The target is the UPF0102 protein CMI18_13130 from Opitutae: MNPLNPLRALRFFIEAISGRRNFLNLTASEKGRLGEREAERHLKKKGFRIVKRNWRKGHDEIDLICRDQETLVFVEVRTRKDKALVSGYHSVTPKKKRALLRVCKGYLRSRRKYVQHYRFDLVEVRWLEDGKVACLHYENVALFPNRSH

The starting binder is an antibody Fv: VH: DVQLQESGPSLVKPSQTLSLTCSVTGDSVEDGQWSWIRKFPGNRLEYMGFVNFIGYIYYNPSLKSRISITRDTSKNQYYLDLNSVTTEDTATYYCANNGPYYWGQGTLVTVSA VL: DIVLTQSPATLSVTPGNSVSLSCRASQSVSNYLHWYQQKSHESPRLLIKYASQLESGIPSRFSGSGSGTDFTLSINSVETEDFGMYFCQQSLNVPYTFGGGTKLEIK

Co-folded model of the target and the binder:
Amino acid sequence: MNPLNPLRALRFFIEAISGRRNFLNLTASEKGRLGEREAERHLKKKGFRIVKRNWRKGHDEIDLICRDQETLVFVEVRTRKDKALVSGYHSVTPKKKRALLRVCKGYLRSRRKYVQHYRFDLVEVRWLEDGKVACLHYENVALFPNRSH
Amino acid sequence: DVQLQESGPSLVKPSQTLSLTCSVTGDSVEDGQWSWIRKFPGNRLEYMGFVNFIGYIYYNPSLKSRISITRDTSKNQYYLDLNSVTTEDTATYYCANNGPYYWGQGTLVTVSA
Amino acid sequence: DIVLTQSPATLSVTPGNSVSLSCRASQSVSNYLHWYQQKSHESPRLLIKYASQLESGIPSRFSGSGSGTDFTLSINSVETEDFGMYFCQQSLNVPYTFGGGTKLEIK
Repeated sequence: MNPLNPLRALRFFIEAISGRRNFLNLTASEKGRLGEREAERHLKKKGFRIVKRNWRKGHDEIDLICRDQETLVFVEVRTRKDKALVSGYHSVTPKKKRALLRVCKGYLRSRRKYVQHYRFDLVEVRWLEDGKVACLHYENVALFPNRSH
Repeated sequence: DVQLQESGPSLVKPSQTLSLTCSVTGDSVEDGQWSWIRKFPGNRLEYMGFVNFIGYIYYNPSLKSRISITRDTSKNQYYLDLNSVTTEDTATYYCANNGPYYWGQGTLVTVSA
Repeated sequence: DIVLTQSPATLSVTPGNSVSLSCRASQSVSNYLHWYQQKSHESPRLLIKYASQLESGIPSRFSGSGSGTDFTLSINSVETEDFGMYFCQQSLNVPYTFGGGTKLEIK
């Protein structure tokens, strides 16, 4: 295996944050909120429609639920403060995957109509030294068991 | 490597219930999507229904009042019941997983008086 | 229900030649169109998923194209092992449906 995920399924958009805010002085909570905001901006630029934010079932949460044409897309947002190379899906632990699977199943069960097409995406938001942000979008990351196409 | 094997009677009388078992190895019936598909004489394929990992069950409307799909996770099996069969239900029945990616070998069921 | 119409019903070919098999949908299925092969006395085998994605382990002489309503399975340089039935299947909407099949046979 290539140590860098060769399928990186990445669409790099570096979006400059105006120089009005100093990202390095933000709390972890503030960075997380800004990261989710940047992930939404990135997804909307790609033509996704936001359906739900911060959907919860019990103690489990998924950051975003979107529609990409015919497909329902569950999105987890990860905020990183360094400019290290993309770590890819490898940064999501088995415990976190199980929690994500539970909440996504809960959402799918809650629909009145059967949801035929869905997937899981990961968006990494990196806050760069110059105040710019990079969104690293991994599409169709393994989470769900194999199913009808 | 996923393997599926159908079992059940090869002959059923009209008006009776056709009952088939799919035994699965190499994956869990709790995960993914587990389907029944049949092939009629003359090569017409019909997707009958499925049960999937969230517990949702789908039945083709052409069969909705007659069909039942269930599973037993302790045996790693899932089942087809088709009520009130007629000679038009004569077909080769397949269990299949997901897309489907893997199919069982198929079992011919003949409905005849 | 979405009807898939395959043509021709039978296609006779000399090994080494190339062929194309057609599948047409009664309404758009986007790229949710898949191709299966069924040889005599065997179960169906997935060849192509999502119109053009070659399934792992399938020879590169197989390819798929199309979107919406008009789809093609191509076999470059047919081999003797390729003879049998070919079915298209749509998965955009339940009930999922299959085409009537194309029989590929030796000339």

Binder residues are marked HC (heavy chain) or LC (light chain) and numbered sequentially along each chain; unmarked residues belong to the target. All structures and outcomes here are computed predictions, not measurements.

The site combines helix, strand and loop surfaces. CDR-H2 lies against helical K105, L108 and R109, the aromatics Y114, Y118 and F144, and P145. The light chain meets E70, T71, Q116 and H117, and joins CDR-H3 around the C-terminal tail, which ends at H149. Each design is made from, and compared with, the best so far, called the incumbent.

## Design 1: HC Q33H + LC L92S

HC Q33H + LC L92S is predicted to destabilize the complex. In the incumbent, HC Q33 hydrogen-bonds to Y114, while LC L92 rests against E70 and bonds through its backbone to H117. The variant cannot be placed reliably, so a lost bond or reduced packing is only a possible cause.

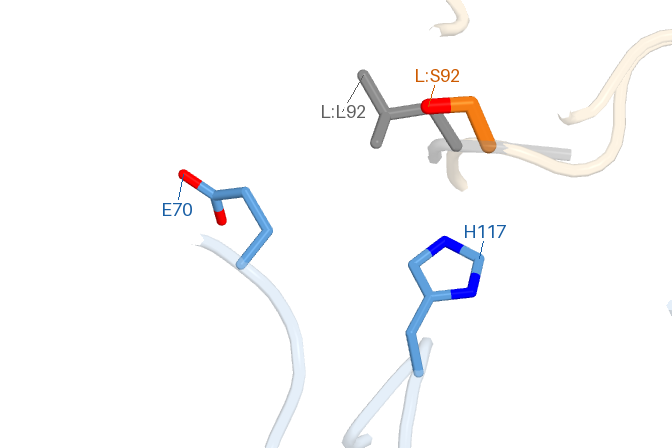
LC L92S near E70 and H117, with the old side chain gray, the new one orange and target residues blue. The close-ups each come from a single predicted structure, whose polar contacts are dashed; the text counts only contacts that most of the models share.

## Design 2: LC K49R

With LC K49R, the binder's predicted hold is essentially unchanged. The framework lysine has no persistent target contact, whereas arginine reaches H149. The added contact brings no evident benefit, and the mutation is not kept.

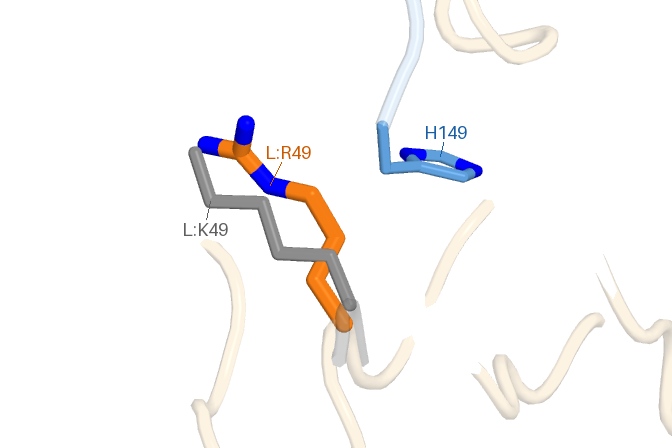
LC K49R beside H149.

## Design 3: HC Y56V

HC Y56V is modelled as an affinity-reducing change. The tyrosine ring lies against Y114. No dependable pose emerges for the variant, but valine is probably too short to replace this aromatic contact.

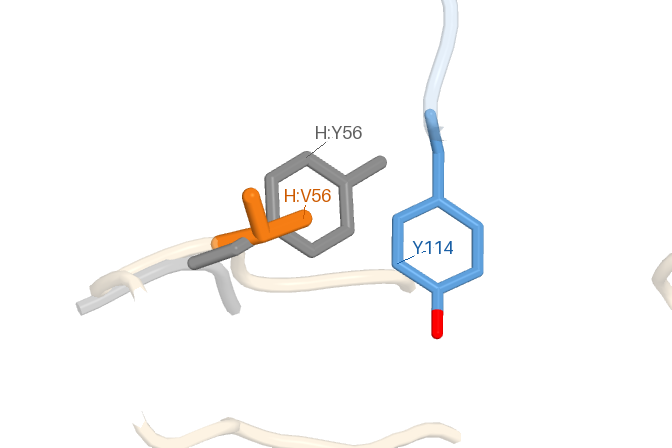
HC Y56V beside Y114.

## Design 4: HC I54V + LC N93Y

HC I54V + LC N93Y is predicted to destabilize the complex severely. HC I54 contacts K105, L108 and R109, with a backbone hydrogen bond to R109; the LC N93 backbone bonds to Q116. Valine may cover the helix less well, or tyrosine may crowd CDR-L3, but the variant's geometry is uncertain.

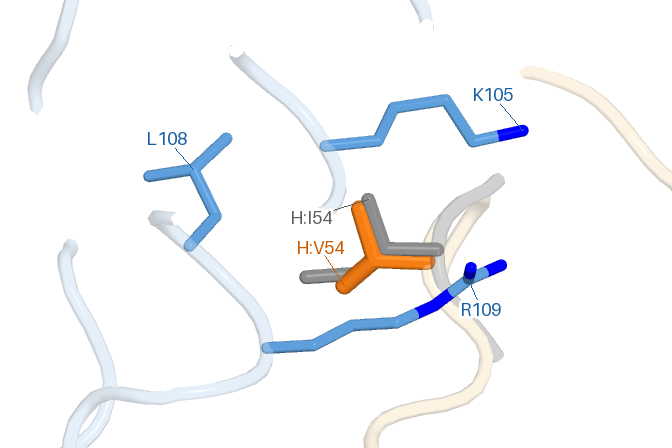
HC I54V with K105, L108 and R109.

## Design 5: HC N98E + LC H34L

HC N98E + LC H34L leaves the computed hold about the same. HC N98 packs against N146 and R147 and bonds to their backbone, whereas glutamate only grazes the tail. Leucine gives up the LC H34 contact with H149, and HC G99 loses its bond to that residue. These tail contacts seem to contribute little. The starting design remains the incumbent.

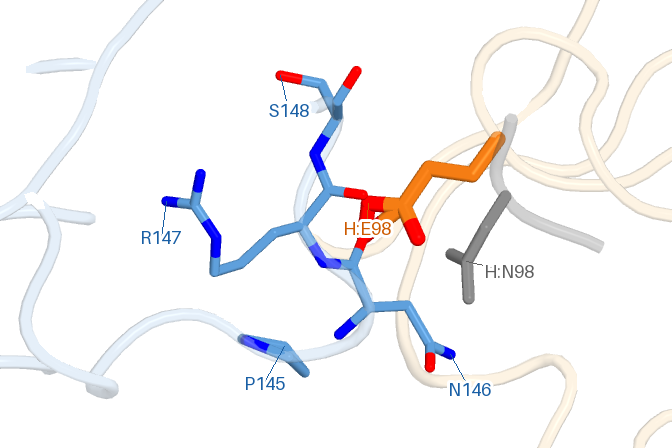
HC N98E with P145, N146, R147 and S148.

## Design 6: LC Y32F

LC Y32F is predicted to enhance affinity and becomes the incumbent. Phenylalanine preserves the ring's packing against E70 and H117 but drops the hydrogen bond to T71. A hydroxyl must shed water to enter an interface, and this one's bond may not repay that cost.

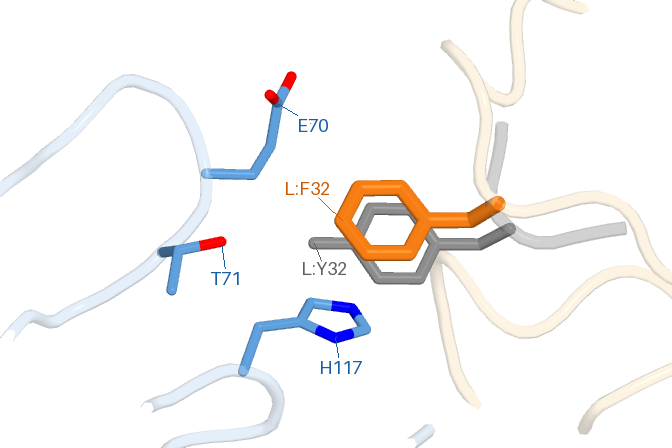
LC Y32F with E70, T71 and H117.

## Design 7: HC G32S

HC G32S leaves the modelled stability of the complex much as it was and is set aside. Glycine only brushes P145, while serine bonds to its backbone. Meanwhile, N146 gains contact with HC F53 and loses its packing and bond with HC N98, so the changes may cancel.

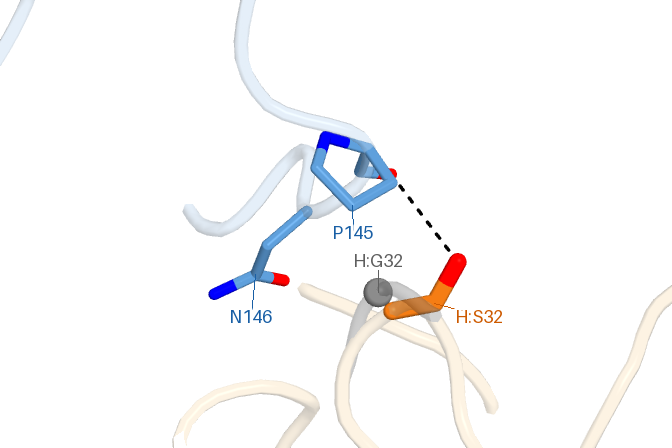
HC G32S beside P145 and N146.

## Design 8: HC D31S + LC Q89T

In the HC D31S + LC Q89T variant, the predicted hold is weaker. Serine contacts P145 as aspartate does, and threonine loses only the glutamine's glancing contact with H149. These small differences do not explain the result.

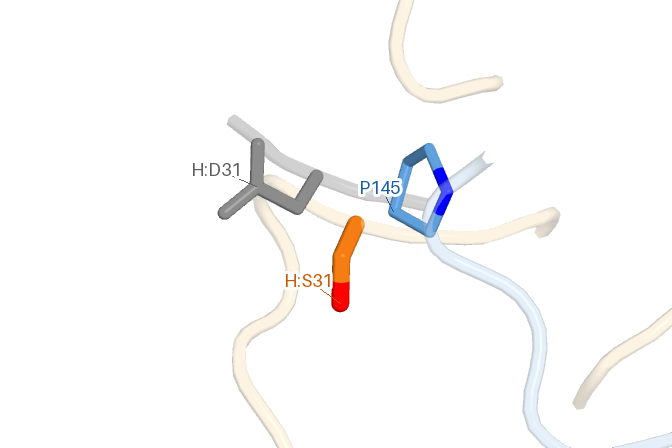
HC D31S beside P145.

## Design 9: HC F50W + LC Y96W

HC F50W + LC Y96W is expected to reduce affinity sharply. In the incumbent, HC F50 sits against Y114 and LC Y96 just reaches Q116. The variant has no trustworthy pose; one or both of the larger rings may not fit.

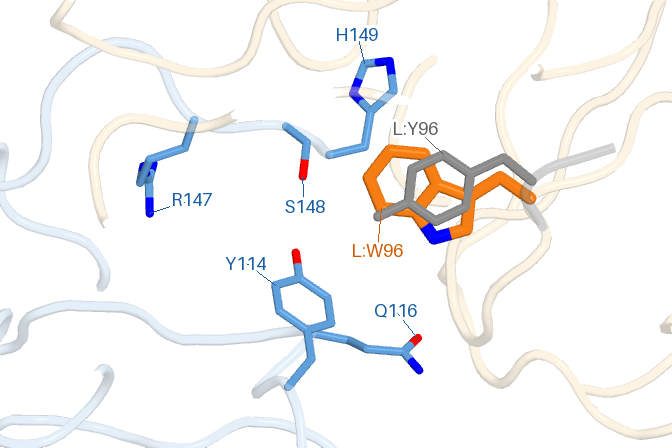
LC Y96W with Y114, Q116 and tail residues R147 to H149.

## Design 10: LC F32L + LC L92F

LC F32L + LC L92F greatly destabilizes the predicted complex. Both original residues contact E70, and both engage H117, LC F32 by packing and LC L92 by a backbone bond. Although the new arrangement is unresolved, the result suggests that shape matters here beyond hydrophobicity, since ring and branched chain have merely traded places.

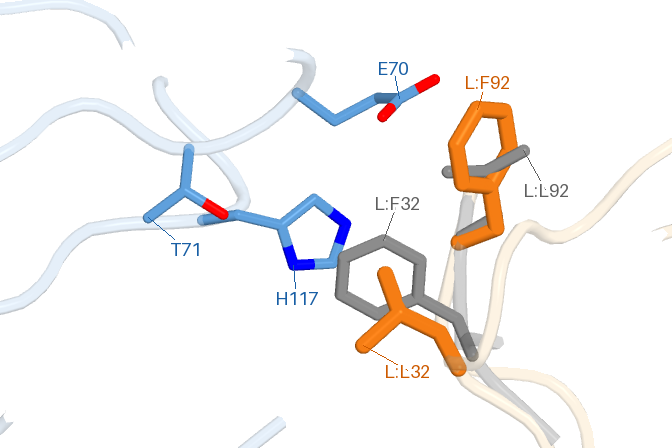
LC F32L + LC L92F laid onto the incumbent's pose, with E70, T71 and H117.

## Design 11: LC S91K + LC V94L

With LC S91K + LC V94L, the computed hold is stronger, and both mutations join the incumbent. Lysine keeps the backbone bond to H117 and adds a hydrogen bond to H149. Leucine retains valine's packing and backbone bond with Q116 and extends to Y114.

Elsewhere, HC F53 gains a backbone bond to K105 and contact with N146, while the bonds from HC N98 to N146 and LC N93 to Q116 disappear. Longer reach plausibly helps, but neither mutation can be credited alone.

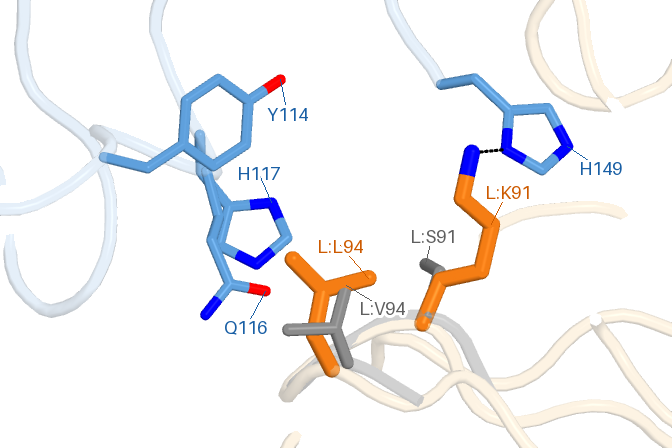
LC S91K + LC V94L with Y114, Q116, H117 and H149.

## Design 12: HC G32L + LC K91L

HC G32L + LC K91L is modelled as affinity-reducing. HC L32 turns a faint contact with P145 into packing. LC L91 keeps the backbone bond to H117, but its nonpolar side chain cannot bond to H149. LC Y50 also loses H149, and HC F53 its bond to K105. Together, these losses may outweigh the added packing.

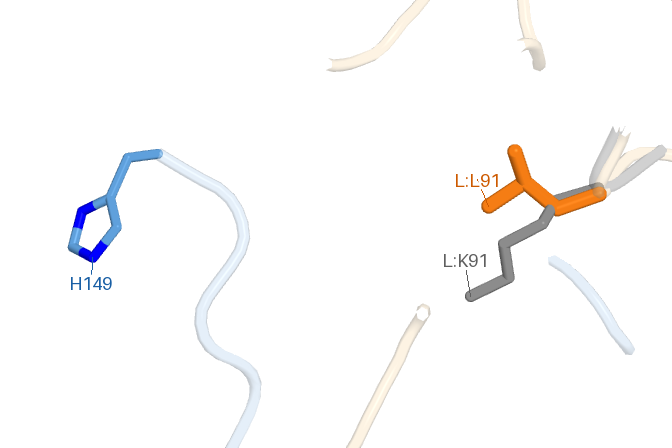
LC K91L beside H149.

## Design 13: HC Y56W + HC Y101F

HC Y56W + HC Y101F is predicted to destabilize the complex. Tryptophan keeps Y114 and adds L108 and V115, and HC I54 gains packing with R109. However, phenylalanine loses the bond HC Y101 makes to the S148 backbone, along with its H149 contact. The HC N52 bond to Y114 also goes, as do the HC F53 bond to K105 and contact with N146. Broader packing apparently fails to compensate, though either mutation could be responsible.

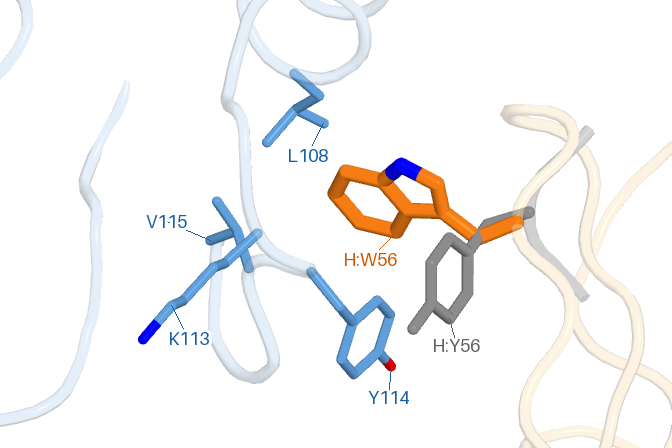
HC Y56W with L108, K113, Y114 and V115.

## Design 14: HC F53I

HC F53I weakens the binder's predicted hold. Phenylalanine spans K105, Y118, F144, P145 and N146, whereas isoleucine reaches only K105 and P145. Backbone-mediated bonds to K105, R109 and H149 are lost as well. A broad ring seems necessary to reach the target's two aromatics here.

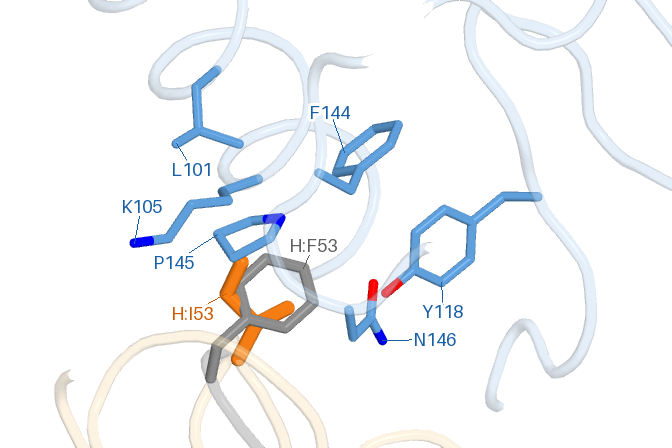
HC F53I with L101, K105, Y118, F144, P145 and N146.

## Design 15: HC F53W + HC I54L

HC F53W + HC I54L is computed to enhance affinity, and both mutations are kept. Tryptophan retains packing with K105, Y118, F144 and P145, adds L101 and S148, and hydrogen-bonds to Y118, while giving up N146 and the backbone bond to K105. Leucine preserves isoleucine's helix contacts and adds packing against R109.

HC Q33 also gains a bond to Y114, and LC Y50 loses one to H149. The indole's larger surface and NH donor plausibly suit this partly aromatic patch, but its effect cannot be separated from the leucine's.

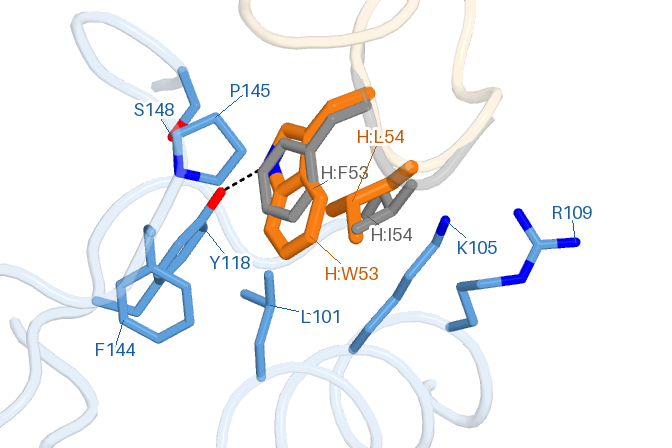
HC F53W + HC I54L with L101, K105, R109, Y118, F144, P145 and S148.

## What the predictions favor

The best design carries HC F53W + HC I54L + LC Y32F + LC S91K + LC V94L and is predicted to bind far better than the start: VH: DVQLQESGPSLVKPSQTLSLTCSVTGDSVEDGQWSWIRKFPGNRLEYMGFVNWLGYIYYNPSLKSRISITRDTSKNQYYLDLNSVTTEDTATYYCANNGPYYWGQGTLVTVSA VL: DIVLTQSPATLSVTPGNSVSLSCRASQSVSNFLHWYQQKSHESPRLLIKYASQLESGIPSRFSGSGSGTDFTLSINSVETEDFGMYFCQQKLNLPYTFGGGTKLEIK

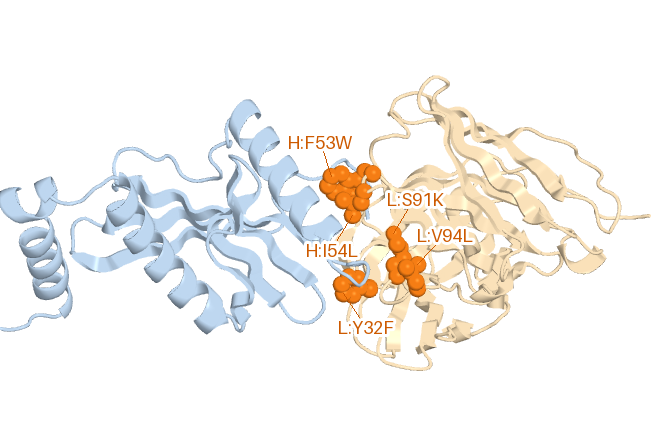
The final complex, with the target pale blue, the binder pale orange and mutated side chains as orange spheres.

The predictions favor a large aromatic at HC 53, against Y118 and F144, beside a leucine at HC 54 along the helix. They favor surrounding Y114 with rings at HC 50 and HC 56, hydrogen-bonding amides at HC 33 and HC 52, and leucine at LC 94. That leucine arrives with lysine at LC 91, whose H149 bond does not persist in the final model. Near E70 and H117, the preferred arrangement is phenylalanine at LC 32 with leucine at LC 92.

Avoid replacing the rings at HC 53 or HC 56 with smaller branched side chains, swapping the LC 32 and LC 92 residues, enlarging HC 50 and LC 96 together, or combining HC I54V with LC N93Y. Extra contacts with the tail alone offer little predicted gain.